A glutamate in a loop, with an arginine right beside it, is the landmark of this site. It belongs to a transcriptional regulator with an XRE-family helix-turn-helix domain from Sphingobacteriaceae, the target of the antibody Fv followed here. The sequence shown may be just one domain of that protein.

Target sequence: MKIVYQSTYQLIGNNIKRLRKEQGLSQEELANRCERIDRSKISDIENAKEDFMLSTLLEVCAALDQELSVVCSLPSPKATHE

Starting Fv: VH: QVQLTESGPGLVAPSQSLSITCTVSGFSLSFNFMHWVRQPPGKGLEWLVVIGVLGDTYYNSALKSRLSISKDNSKSQVFLKMNSLQTDDTAMYYCARDYSMSYWGQGTTLTVSS VL: DIELTQSPATLSVTPGDSVSLSCRASQSIKKEFHWYQQKSHESPRLLIKYASKLNSGIPSRFSGSGSGTDFTLSINSVETEDFGMYFCQQSLGYPRTFGGGTKLEIK

Co-folded model of the target and the binder:
Amino acid sequence: MKIVYQSTYQLIGNNIKRLRKEQGLSQEELANRCERIDRSKISDIENAKEDFMLSTLLEVCAALDQELSVVCSLPSPKATHE
Amino acid sequence: QVQLTESGPGLVAPSQSLSITCTVSGFSLSFNFMHWVRQPPGKGLEWLVVIGVLGDTYYNSALKSRLSISKDNSKSQVFLKMNSLQTDDTAMYYCARDYSMSYWGQGTTLTVSS
Amino acid sequence: DIELTQSPATLSVTPGDSVSLSCRASQSIKKEFHWYQQKSHESPRLLIKYASKLNSGIPSRFSGSGSGTDFTLSINSVETEDFGMYFCQQSLGYPRTFGGGTKLEIK
Repeated sequence: MKIVYQSTYQLIGNNIKRLRKEQGLSQEELANRCERIDRSKISDIENAKEDFMLSTLLEVCAALDQELSVVCSLPSPKATHE
Repeated sequence: QVQLTESGPGLVAPSQSLSITCTVSGFSLSFNFMHWVRQPPGKGLEWLVVIGVLGDTYYNSALKSRLSISKDNSKSQVFLKMNSLQTDDTAMYYCARDYSMSYWGQGTTLTVSS
Repeated sequence: DIELTQSPATLSVTPGDSVSLSCRASQSIKKEFHWYQQKSHESPRLLIKYASKLNSGIPSRFSGSGSGTDFTLSINSVETEDFGMYFCQQSLGYPRTFGGGTKLEIK
């Protein structure tokens, strides 16, 4: 992953973690909704440690019942309260 | 606009096979879970099967030997096939989208009668 | 299979009343739990997802609570369009299962 995109990947990872926790899911439980993604991959995505394929991101979005746009957006100030 | 429309034969004889189609618009089958759910007249809902984003399938084990699901992303269609139909397979058949089944079609009636 | 037991089977109310519908799971399903409404001759409509999240387009008089095994759908000030069937559903396990339903009817 190129360093110029690190903050974007961290934004996406933070949104995935927030949305997962809002549903009360462990990383393993989210991975179990996915077809080709295990728990360690979820952890790497959430912590911005991986230059994942777009298809990986889309699969996580489907597993979270979220549009791609939500996962890629800055959270609203009230939506960031965990 | 997200739209799901089921279509099927309406009336089928016992022991025959069924093919029902869910035609979708306003979204891509490459991005969403798709389910089939049925409801016998005056009764509750029974989940049948889901096909995932990448095409993996999970069946209701009670019906797995008689069911298959497939999809054609280019035609925006999801297919349910059911073999060895019996009269108690008479129901409204729905397709639904998303993990939480947030969008439903209008349903198509199947009557299994001789 | 994870069994969902809804109660009561029928609930008769006057418009303007506030009501609660119950659903109990045979084992913990955490928040993998959803509420649907089905009016006569219509397909099901998702009301509440993940126990407490109001689905887009659903009036705020609907709310959900619970986690684990015991779940409640609340309707604050029932309106005439709210009469119909209500089903709970779990998504923790395969097969997905629905409760038997609660009929909300006019008194």

Numbering is sequential along each chain, not by an antibody scheme. Binder residues are labelled heavy-chain or light-chain, and all others belong to the target. Every structure and every effect on binding is computed, not measured, and each verdict reflects how a structure prediction model scores the interface.

The landmark glutamate is E35, and the starting design's CDR-H2 lies against it. CDR-H3 reaches R33 and D65, CDR-H1 rests on helix residues L58 and A62, and the light chain meets E22, Q23, E29, R33 and D65. Each variant is made from the best design so far, the incumbent, and compared with it.

## Variant 1: heavy-chain 55

Q: What happens with heavy-chain G55R, in CDR-H2?

A: The variant is far inferior by the score. The glycine makes a backbone hydrogen bond to E35, but with arginine there is no reliable model of the complex. A positive charge looks attractive beside a glutamate, yet the loop may need glycine's small size or its freedom to turn. The starting design remains the incumbent.

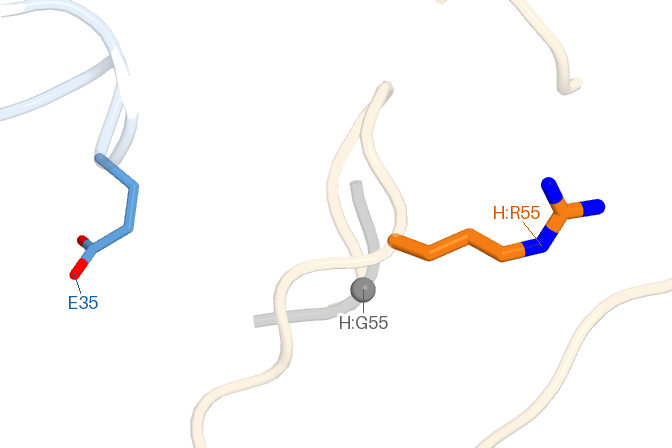
Heavy-chain G55R beside target E35, with the old side chain gray, the new one orange and target residues blue. Dashes in these pictures mark polar contacts in a single prediction; the discussion ignores those that don't recur across predictions.

## Variant 2: heavy-chain 99 and light-chain 32

Q: How does heavy-chain Y99I fare together with light-chain E32T?

A: By the score, the pair is far inferior and is dropped. Heavy-chain Y99, in CDR-H3, lies against R33 and hydrogen bonds to it, while its backbone bonds to D65. Light-chain E32, in CDR-L1, forms a salt bridge with the same arginine. The variant cannot be placed with confidence. Both replacements are shorter and branched, so R33 may lose support from both sides, though either mutation could be responsible.

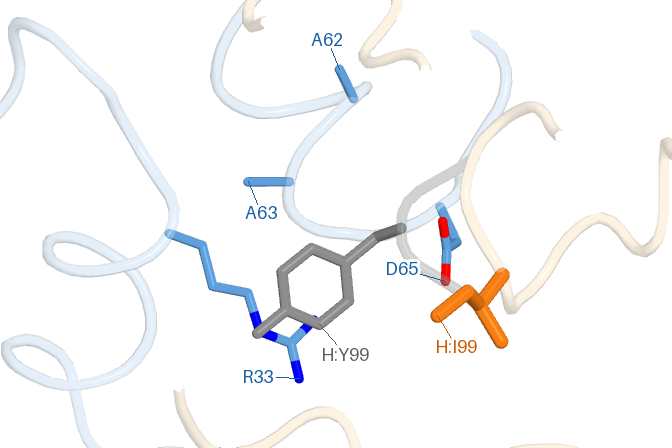
Heavy-chain Y99I, laid onto the earlier design's pose, with target R33, A62, A63 and D65.

## Variant 3: heavy-chain 56 and 99

Q: What comes of combining heavy-chain D56L and Y99D?

A: This combination is far inferior by the score, and the incumbent stands. Heavy-chain D56, in CDR-H2, forms a salt bridge with R36 but also sits against the like-charged E35. Leucine removes both charge interactions, while aspartate at heavy-chain 99 replaces the ring on R33 with an acid near D65. No dependable pose emerges, so the two effects cannot be separated.

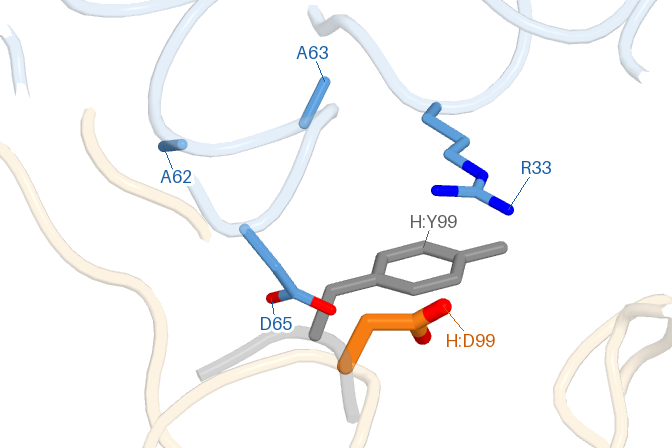
Heavy-chain Y99D, laid onto the earlier design's pose, near target R33, A62, A63 and D65.

## Variant 4: heavy-chain 54 and 97

Q: How does the design respond to heavy-chain L54F with R97Y?

A: The result is far inferior by the score and is not kept. Heavy-chain L54, in CDR-H2, nestles against E35, R36 and E59 and bonds to E35 through its backbone. Heavy-chain R97, in CDR-H3, pairs with E67. With rings at both positions, the binder's placement becomes uncertain. Phenylalanine may be too bulky for leucine's niche, or the lost positive charge may matter.

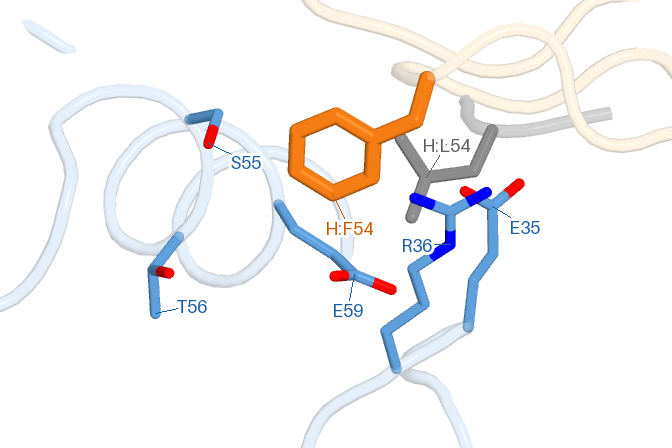
Heavy-chain L54F among target E35, R36, S55, T56 and E59.

## Variant 5: heavy-chain 56

Q: What does heavy-chain D56K do on its own?

A: It is far superior by the score and becomes the incumbent. Lysine keeps the backbone hydrogen bond and the packing against E35. The salt bridge with R36 goes, but so does the close approach of like charges. No new salt bridge appears, so relief of repulsion from E35 is the likely explanation. Elsewhere, heavy-chain D98 settles against D65 as light-chain Y50 stops packing there.

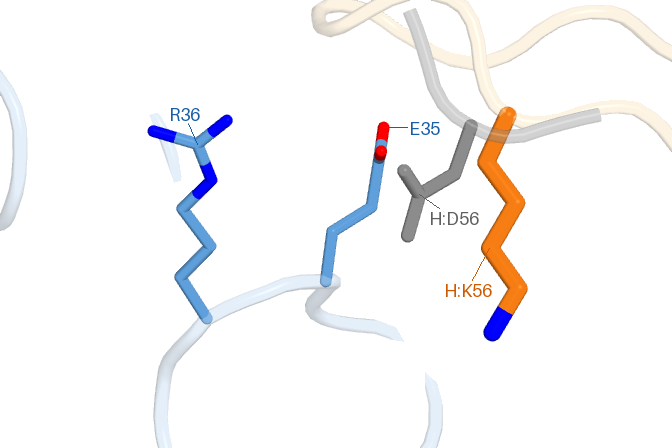
Heavy-chain D56K next to target E35 and R36.

## Variant 6: heavy-chain 53

Q: Staying in CDR-H2, what follows from heavy-chain V53N?

A: The variant is inferior by the score, so valine stays. The valine only grazes E35, E59 and A62, whereas asparagine packs against A62. That closer contact does not explain the loss. Perhaps a polar amide is poorly suited to lying on an alanine's methyl group, or valine holds the loop in a better shape.

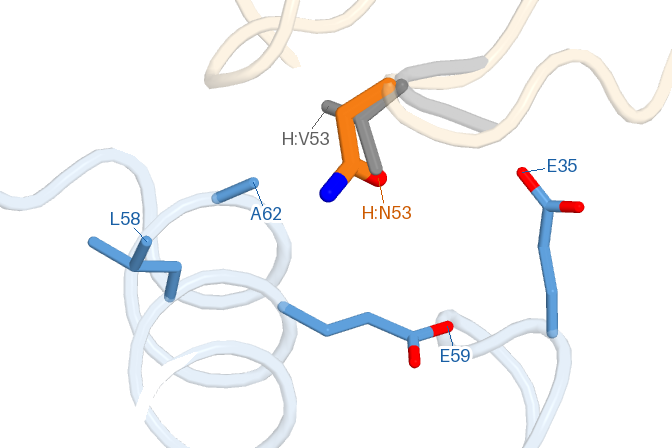
Heavy-chain V53N with target E35, L58, E59 and A62.

## Variant 7: heavy-chain 97

Q: How does the charge reversal heavy-chain R97D turn out?

A: By the score it is far inferior, and it is discarded. In the incumbent, this arginine makes only glancing contact with E67, yet aspartate leaves the complex without a trustworthy pose. So faint a contact hardly accounts for that. The acid may be repelled by E67, or arginine may support the base of CDR-H3. Either idea is compatible with variant 4, which also removes it.

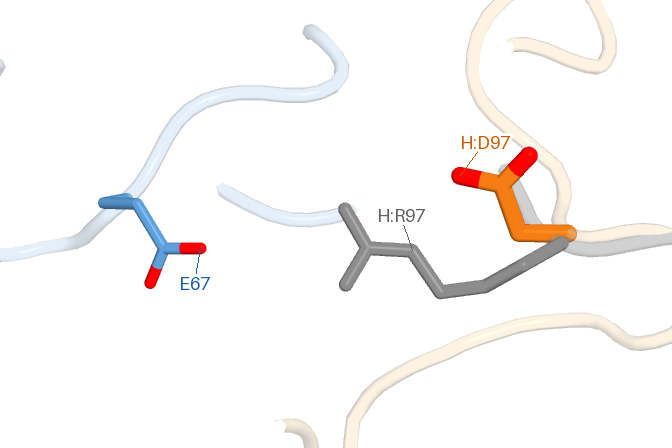
Heavy-chain R97D, laid onto the earlier design's pose, near target E67.

## Variant 8: heavy-chain 100

Q: What is the effect of heavy-chain S100P, in CDR-H3?

A: The incumbent holds, as this variant is far inferior by the score. Serine hydrogen bonds to D65 through both backbone and side chain, and with proline the prediction settles on no clear arrangement. Proline has neither a backbone NH nor a hydroxyl to donate, and it restricts the loop, which plausibly undoes the grip on D65.

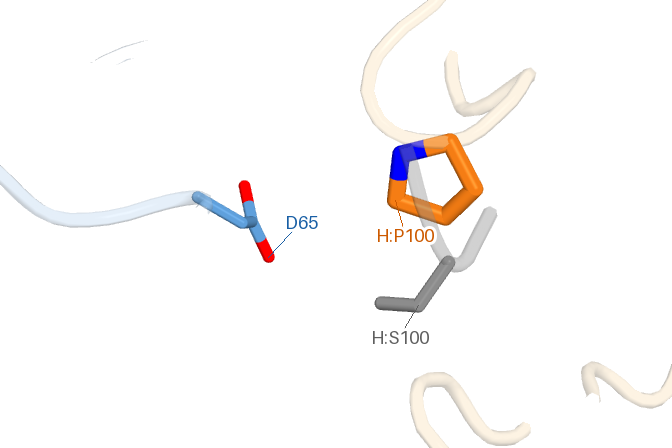
Heavy-chain S100P beside target D65.

## Variant 9: heavy-chain 54 and light-chain 30

Q: Where does heavy-chain L54E with light-chain K30Y lead?

A: It leads to a design that is far inferior by the score and is set aside. Heavy-chain L54 lies against E35 and R36, while light-chain K30, in CDR-L1, rests on E29 and forms a salt bridge with it. The variant has no convincing pose. Putting an acid beside E35 and removing E29's charge partner are both possible causes.

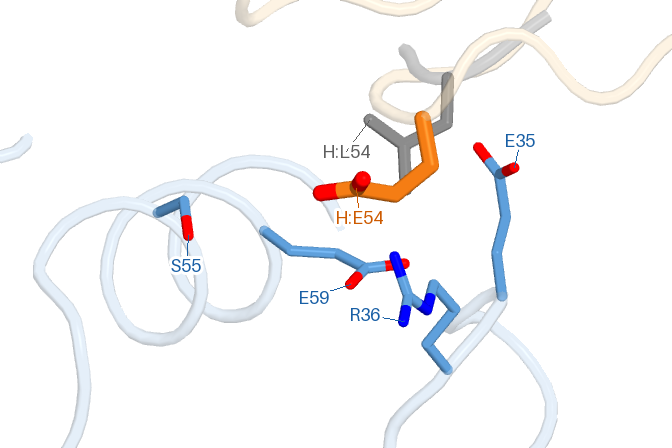
Heavy-chain L54E with target E35, R36, S55 and E59.

## Variant 10: heavy-chain 31 and 99

Q: What happens when heavy-chain F31V accompanies Y99F?

A: The variant is level with the incumbent by the score and is not adopted. In CDR-H1, valine packs against L58 just as phenylalanine does. At heavy-chain 99, phenylalanine keeps the contact with R33 and the backbone bond to D65. The incumbent's tyrosine no longer hydrogen bonds to R33, so its hydroxyl appears dispensable.

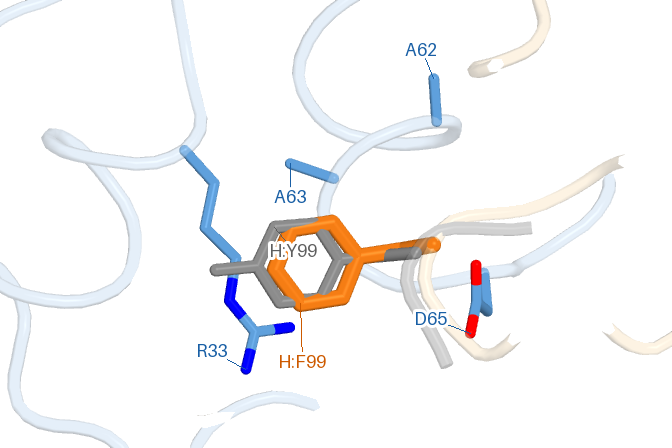
Heavy-chain Y99F facing target R33, A62, A63 and D65.

## Variant 11: light-chain 30 and 31

Q: How do light-chain K30H and K31Y perform together in CDR-L1?

A: They are far inferior by the score, and both lysines stay. Histidine at light-chain 30 hydrogen bonds to E29 but gives up the salt bridge and packing. At light-chain 31, lysine skims Q23, and tyrosine only skims Q23 and G24. The lost salt bridge is the more obvious suspect, and variant 9 shares that loss, but neither variant isolates it.

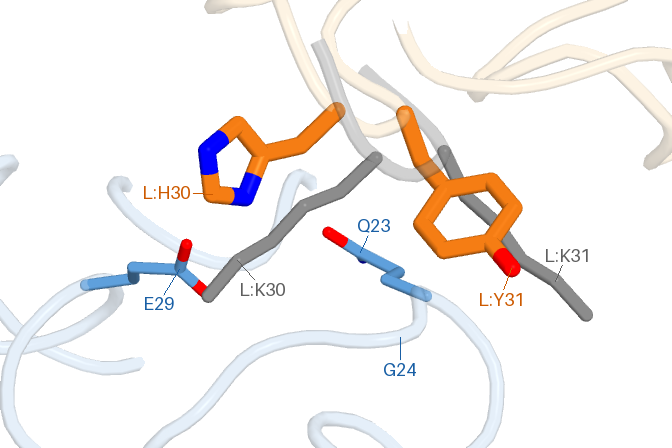
Light-chain K30H and K31Y near target Q23, G24 and E29.

## Variant 12: heavy-chain 55 and light-chain 53

Q: What results from heavy-chain G55P plus light-chain K53T?

A: By the score, this variant is far inferior and goes no further. Heavy-chain G55 lies lightly against E35, and light-chain K53, in CDR-L2, forms a salt bridge with E22. Once both are changed, the docking is unreliable. Threonine cannot supply that charge, and proline, like arginine in variant 1, may distort a turn that needs glycine. Their shares are unknown.

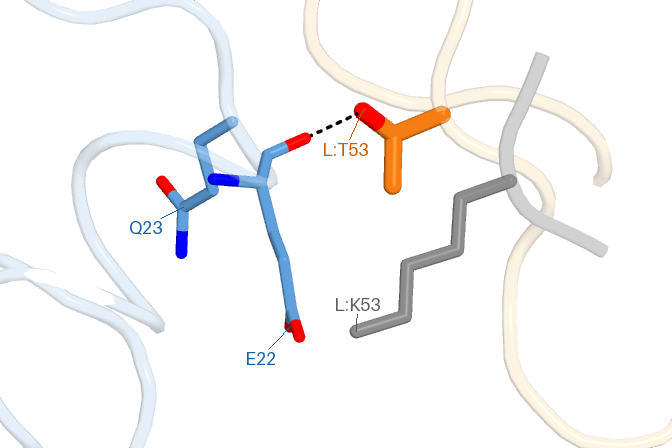
Light-chain K53T with target E22 and Q23.

## Variant 13: light-chain 32

Q: What does swapping acid for amide with light-chain E32Q do?

A: The variant is superior by the score and takes over as incumbent. Glutamate's salt bridge with R33 becomes a hydrogen bond, and glutamine adds a bond to the backbone of Q23. An amide can both accept from arginine and donate to a backbone carbonyl, which a charged carboxylate cannot. That dual role probably explains the gain, and the loss of charge alone seems not to account for variant 2.

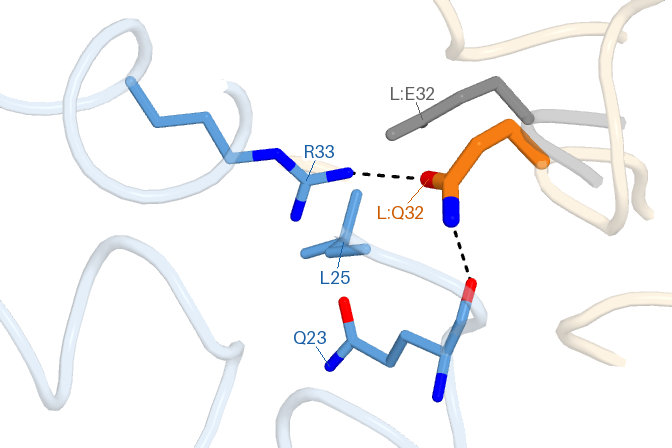
Light-chain E32Q among target Q23, L25 and R33.

## Variant 14: heavy-chain 52 and 98

Q: How does heavy-chain G52V fare alongside D98T?

A: The pair is inferior by the score and is left behind. In CDR-H2, valine packs against E35, which glycine only brushes. In CDR-H3, threonine replaces a like-charge contact with D65 by a hydrogen bond. Heavy-chain F31, F33 and R97 also gain contacts with S55, A63 and E67 respectively.

However, heavy-chain G55 loses its backbone bond to E35, and heavy-chain K56 no longer packs there. This shift of CDR-H2 may outweigh the gains, though it cannot be assigned to either mutation.

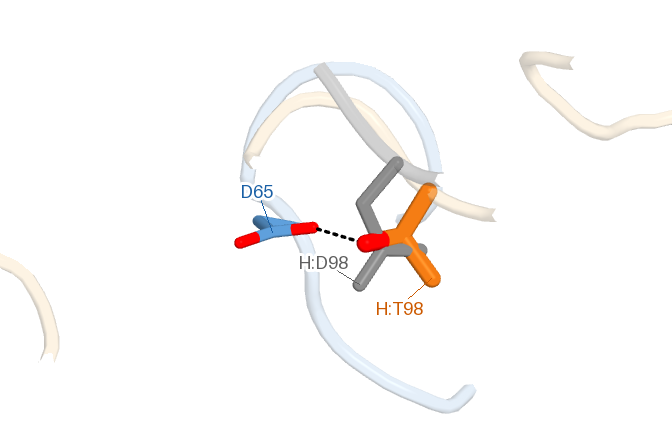
Heavy-chain D98T beside target D65.

## Variant 15: heavy-chain 100 and light-chain 50

Q: What do heavy-chain S100R and light-chain Y50R do together?

A: By the score they are on a par with the incumbent, which stays. Arginine at heavy-chain 100 keeps the backbone bond to D65 and trades serine's side-chain bond for packing and a salt bridge. In CDR-L2, arginine still rests on Q23 but loses tyrosine's hydrogen bonds to Q23 and D65. Light-chain K30 gains a bond to the G24 backbone, while light-chain K53 parts from E22. Gains and losses may simply cancel.

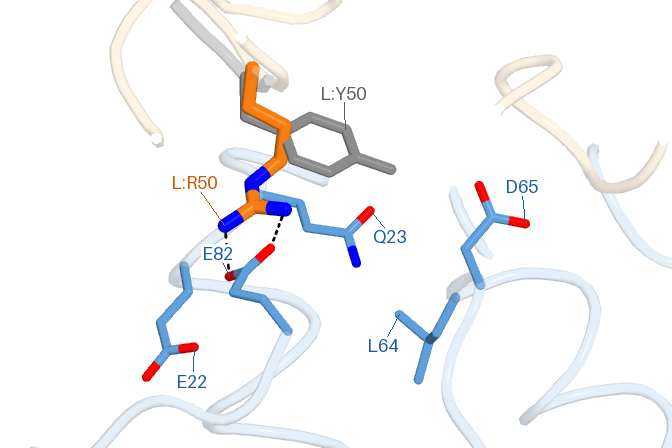
Light-chain Y50R with target E22, Q23, L64, D65 and E82.

## Variant 16: heavy-chain 98

Q: What changes with heavy-chain D98G alone?

A: The variant is comparable by the score and is not carried forward. Glycine removes the like charge beside D65 but also most of the contact. Heavy-chain R97 regains its salt bridge with E67, while heavy-chain G55 loses its backbone bond to E35. Both shifts also occur in variant 14, hinting that this aspartate influences how the binder sits. Removing a repulsion does not always pay.

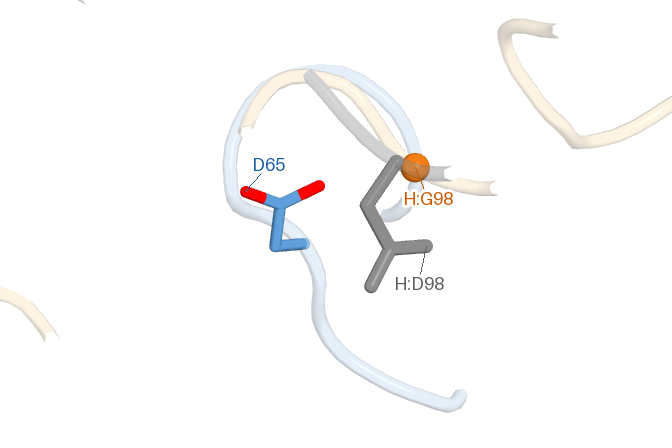
Heavy-chain D98G near target D65.

## Variant 17: heavy-chain 56

Q: How does heavy-chain K56R compare?

A: It is about equal by the score, so lysine is retained. Arginine preserves the backbone bond and packing at E35 and adds hydrogen bonds to the backbone of N32, R33 and C34. Light-chain K30 also packs against E29 again. The extra contacts bring no clear predicted benefit, which fits the idea that the main gain here comes from replacing the acid with a basic residue.

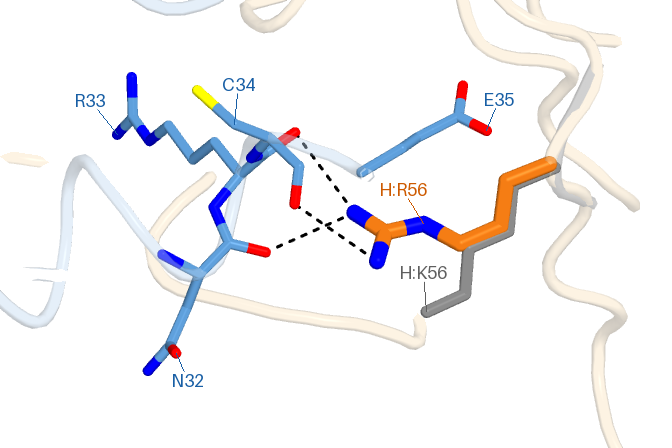
Heavy-chain K56R alongside target N32, R33, C34 and E35.

## Variant 18: heavy-chain 52 and 99

Q: What comes of heavy-chain G52L paired with Y99F?

A: This variant is superior by the score and becomes the incumbent. Leucine turns glycine's faint contact with E35 into packing, and phenylalanine keeps tyrosine's contacts with R33 and D65. Heavy-chain V53 now rests on A62, and light-chain Y50 exchanges its hydrogen bond to D65 for one to R33.

Leucine is a tempting explanation, since heavy-chain Y99F is part of the neutral variant 10, but neither mutation is tested alone. Valine also packs against E35 in variant 14. The difference may be that heavy-chain G55 and K56 keep their contacts here.

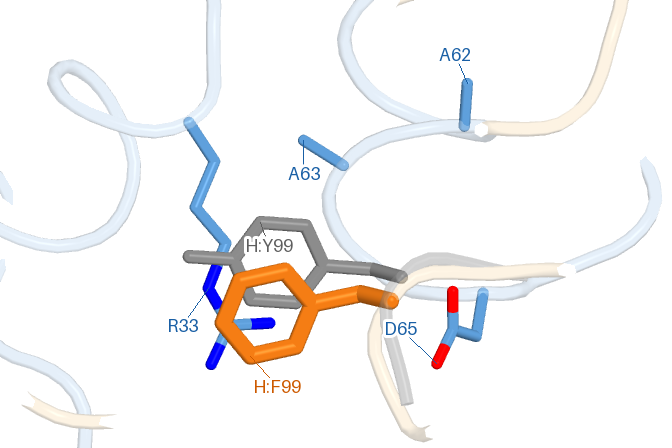
Heavy-chain Y99F against target R33, A62, A63 and D65.

## The resulting design

The overall best is variant 18, carrying heavy-chain G52L, D56K and Y99F with light-chain E32Q. It is far superior to the start by the score, and its interface is predicted with confidence.

Final Fv: VH: QVQLTESGPGLVAPSQSLSITCTVSGFSLSFNFMHWVRQPPGKGLEWLVVILVLGKTYYNSALKSRLSISKDNSKSQVFLKMNSLQTDDTAMYYCARDFSMSYWGQGTTLTVSS VL: DIELTQSPATLSVTPGDSVSLSCRASQSIKKQFHWYQQKSHESPRLLIKYASKLNSGIPSRFSGSGSGTDFTLSINSVETEDFGMYFCQQSLGYPRTFGGGTKLEIK

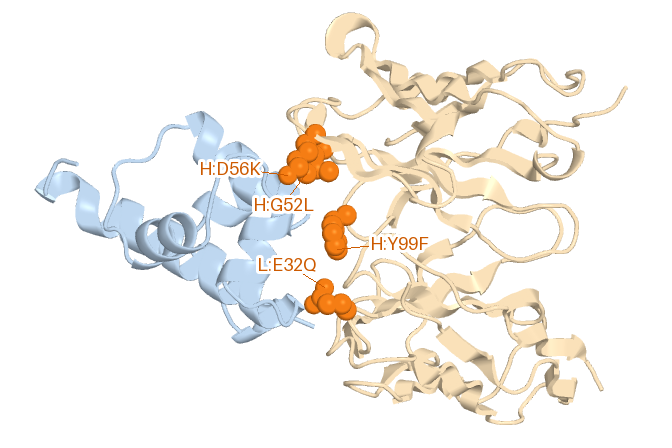
The whole final complex, with the target pale blue, the binder pale orange and side chains that differ from the start as orange spheres.

## What this target wants

At E35, the predictions favor a CDR-H2 that offers backbone hydrogen bonds from heavy-chain 53 to 56. They favor valine at heavy-chain 53, leucine at 54, glycine at 55 and lysine or arginine at 56, with leucine at 52 a probable help.

At R33, they favor an aromatic ring at heavy-chain 99 and glutamine at light-chain 32, which also reaches the Q23 backbone. D65 is held by the backbone of heavy-chain 99 and 100, with serine or apparently arginine suitable at 100. Hydrophobic heavy-chain 31 and 33 cover L58, A62 and A63, light-chain Y50 spans Q23 and R33, and light-chain K30 seems worth keeping opposite E29.

The predictions argue against acids at heavy-chain 56 or 97, asparagine at heavy-chain 53, proline at heavy-chain 100 and replacing heavy-chain G55. They also caution against prizing every salt bridge: both single mutations that improve predicted binding give one up, one shedding a nearby like charge and the other gaining a bond to the target's backbone.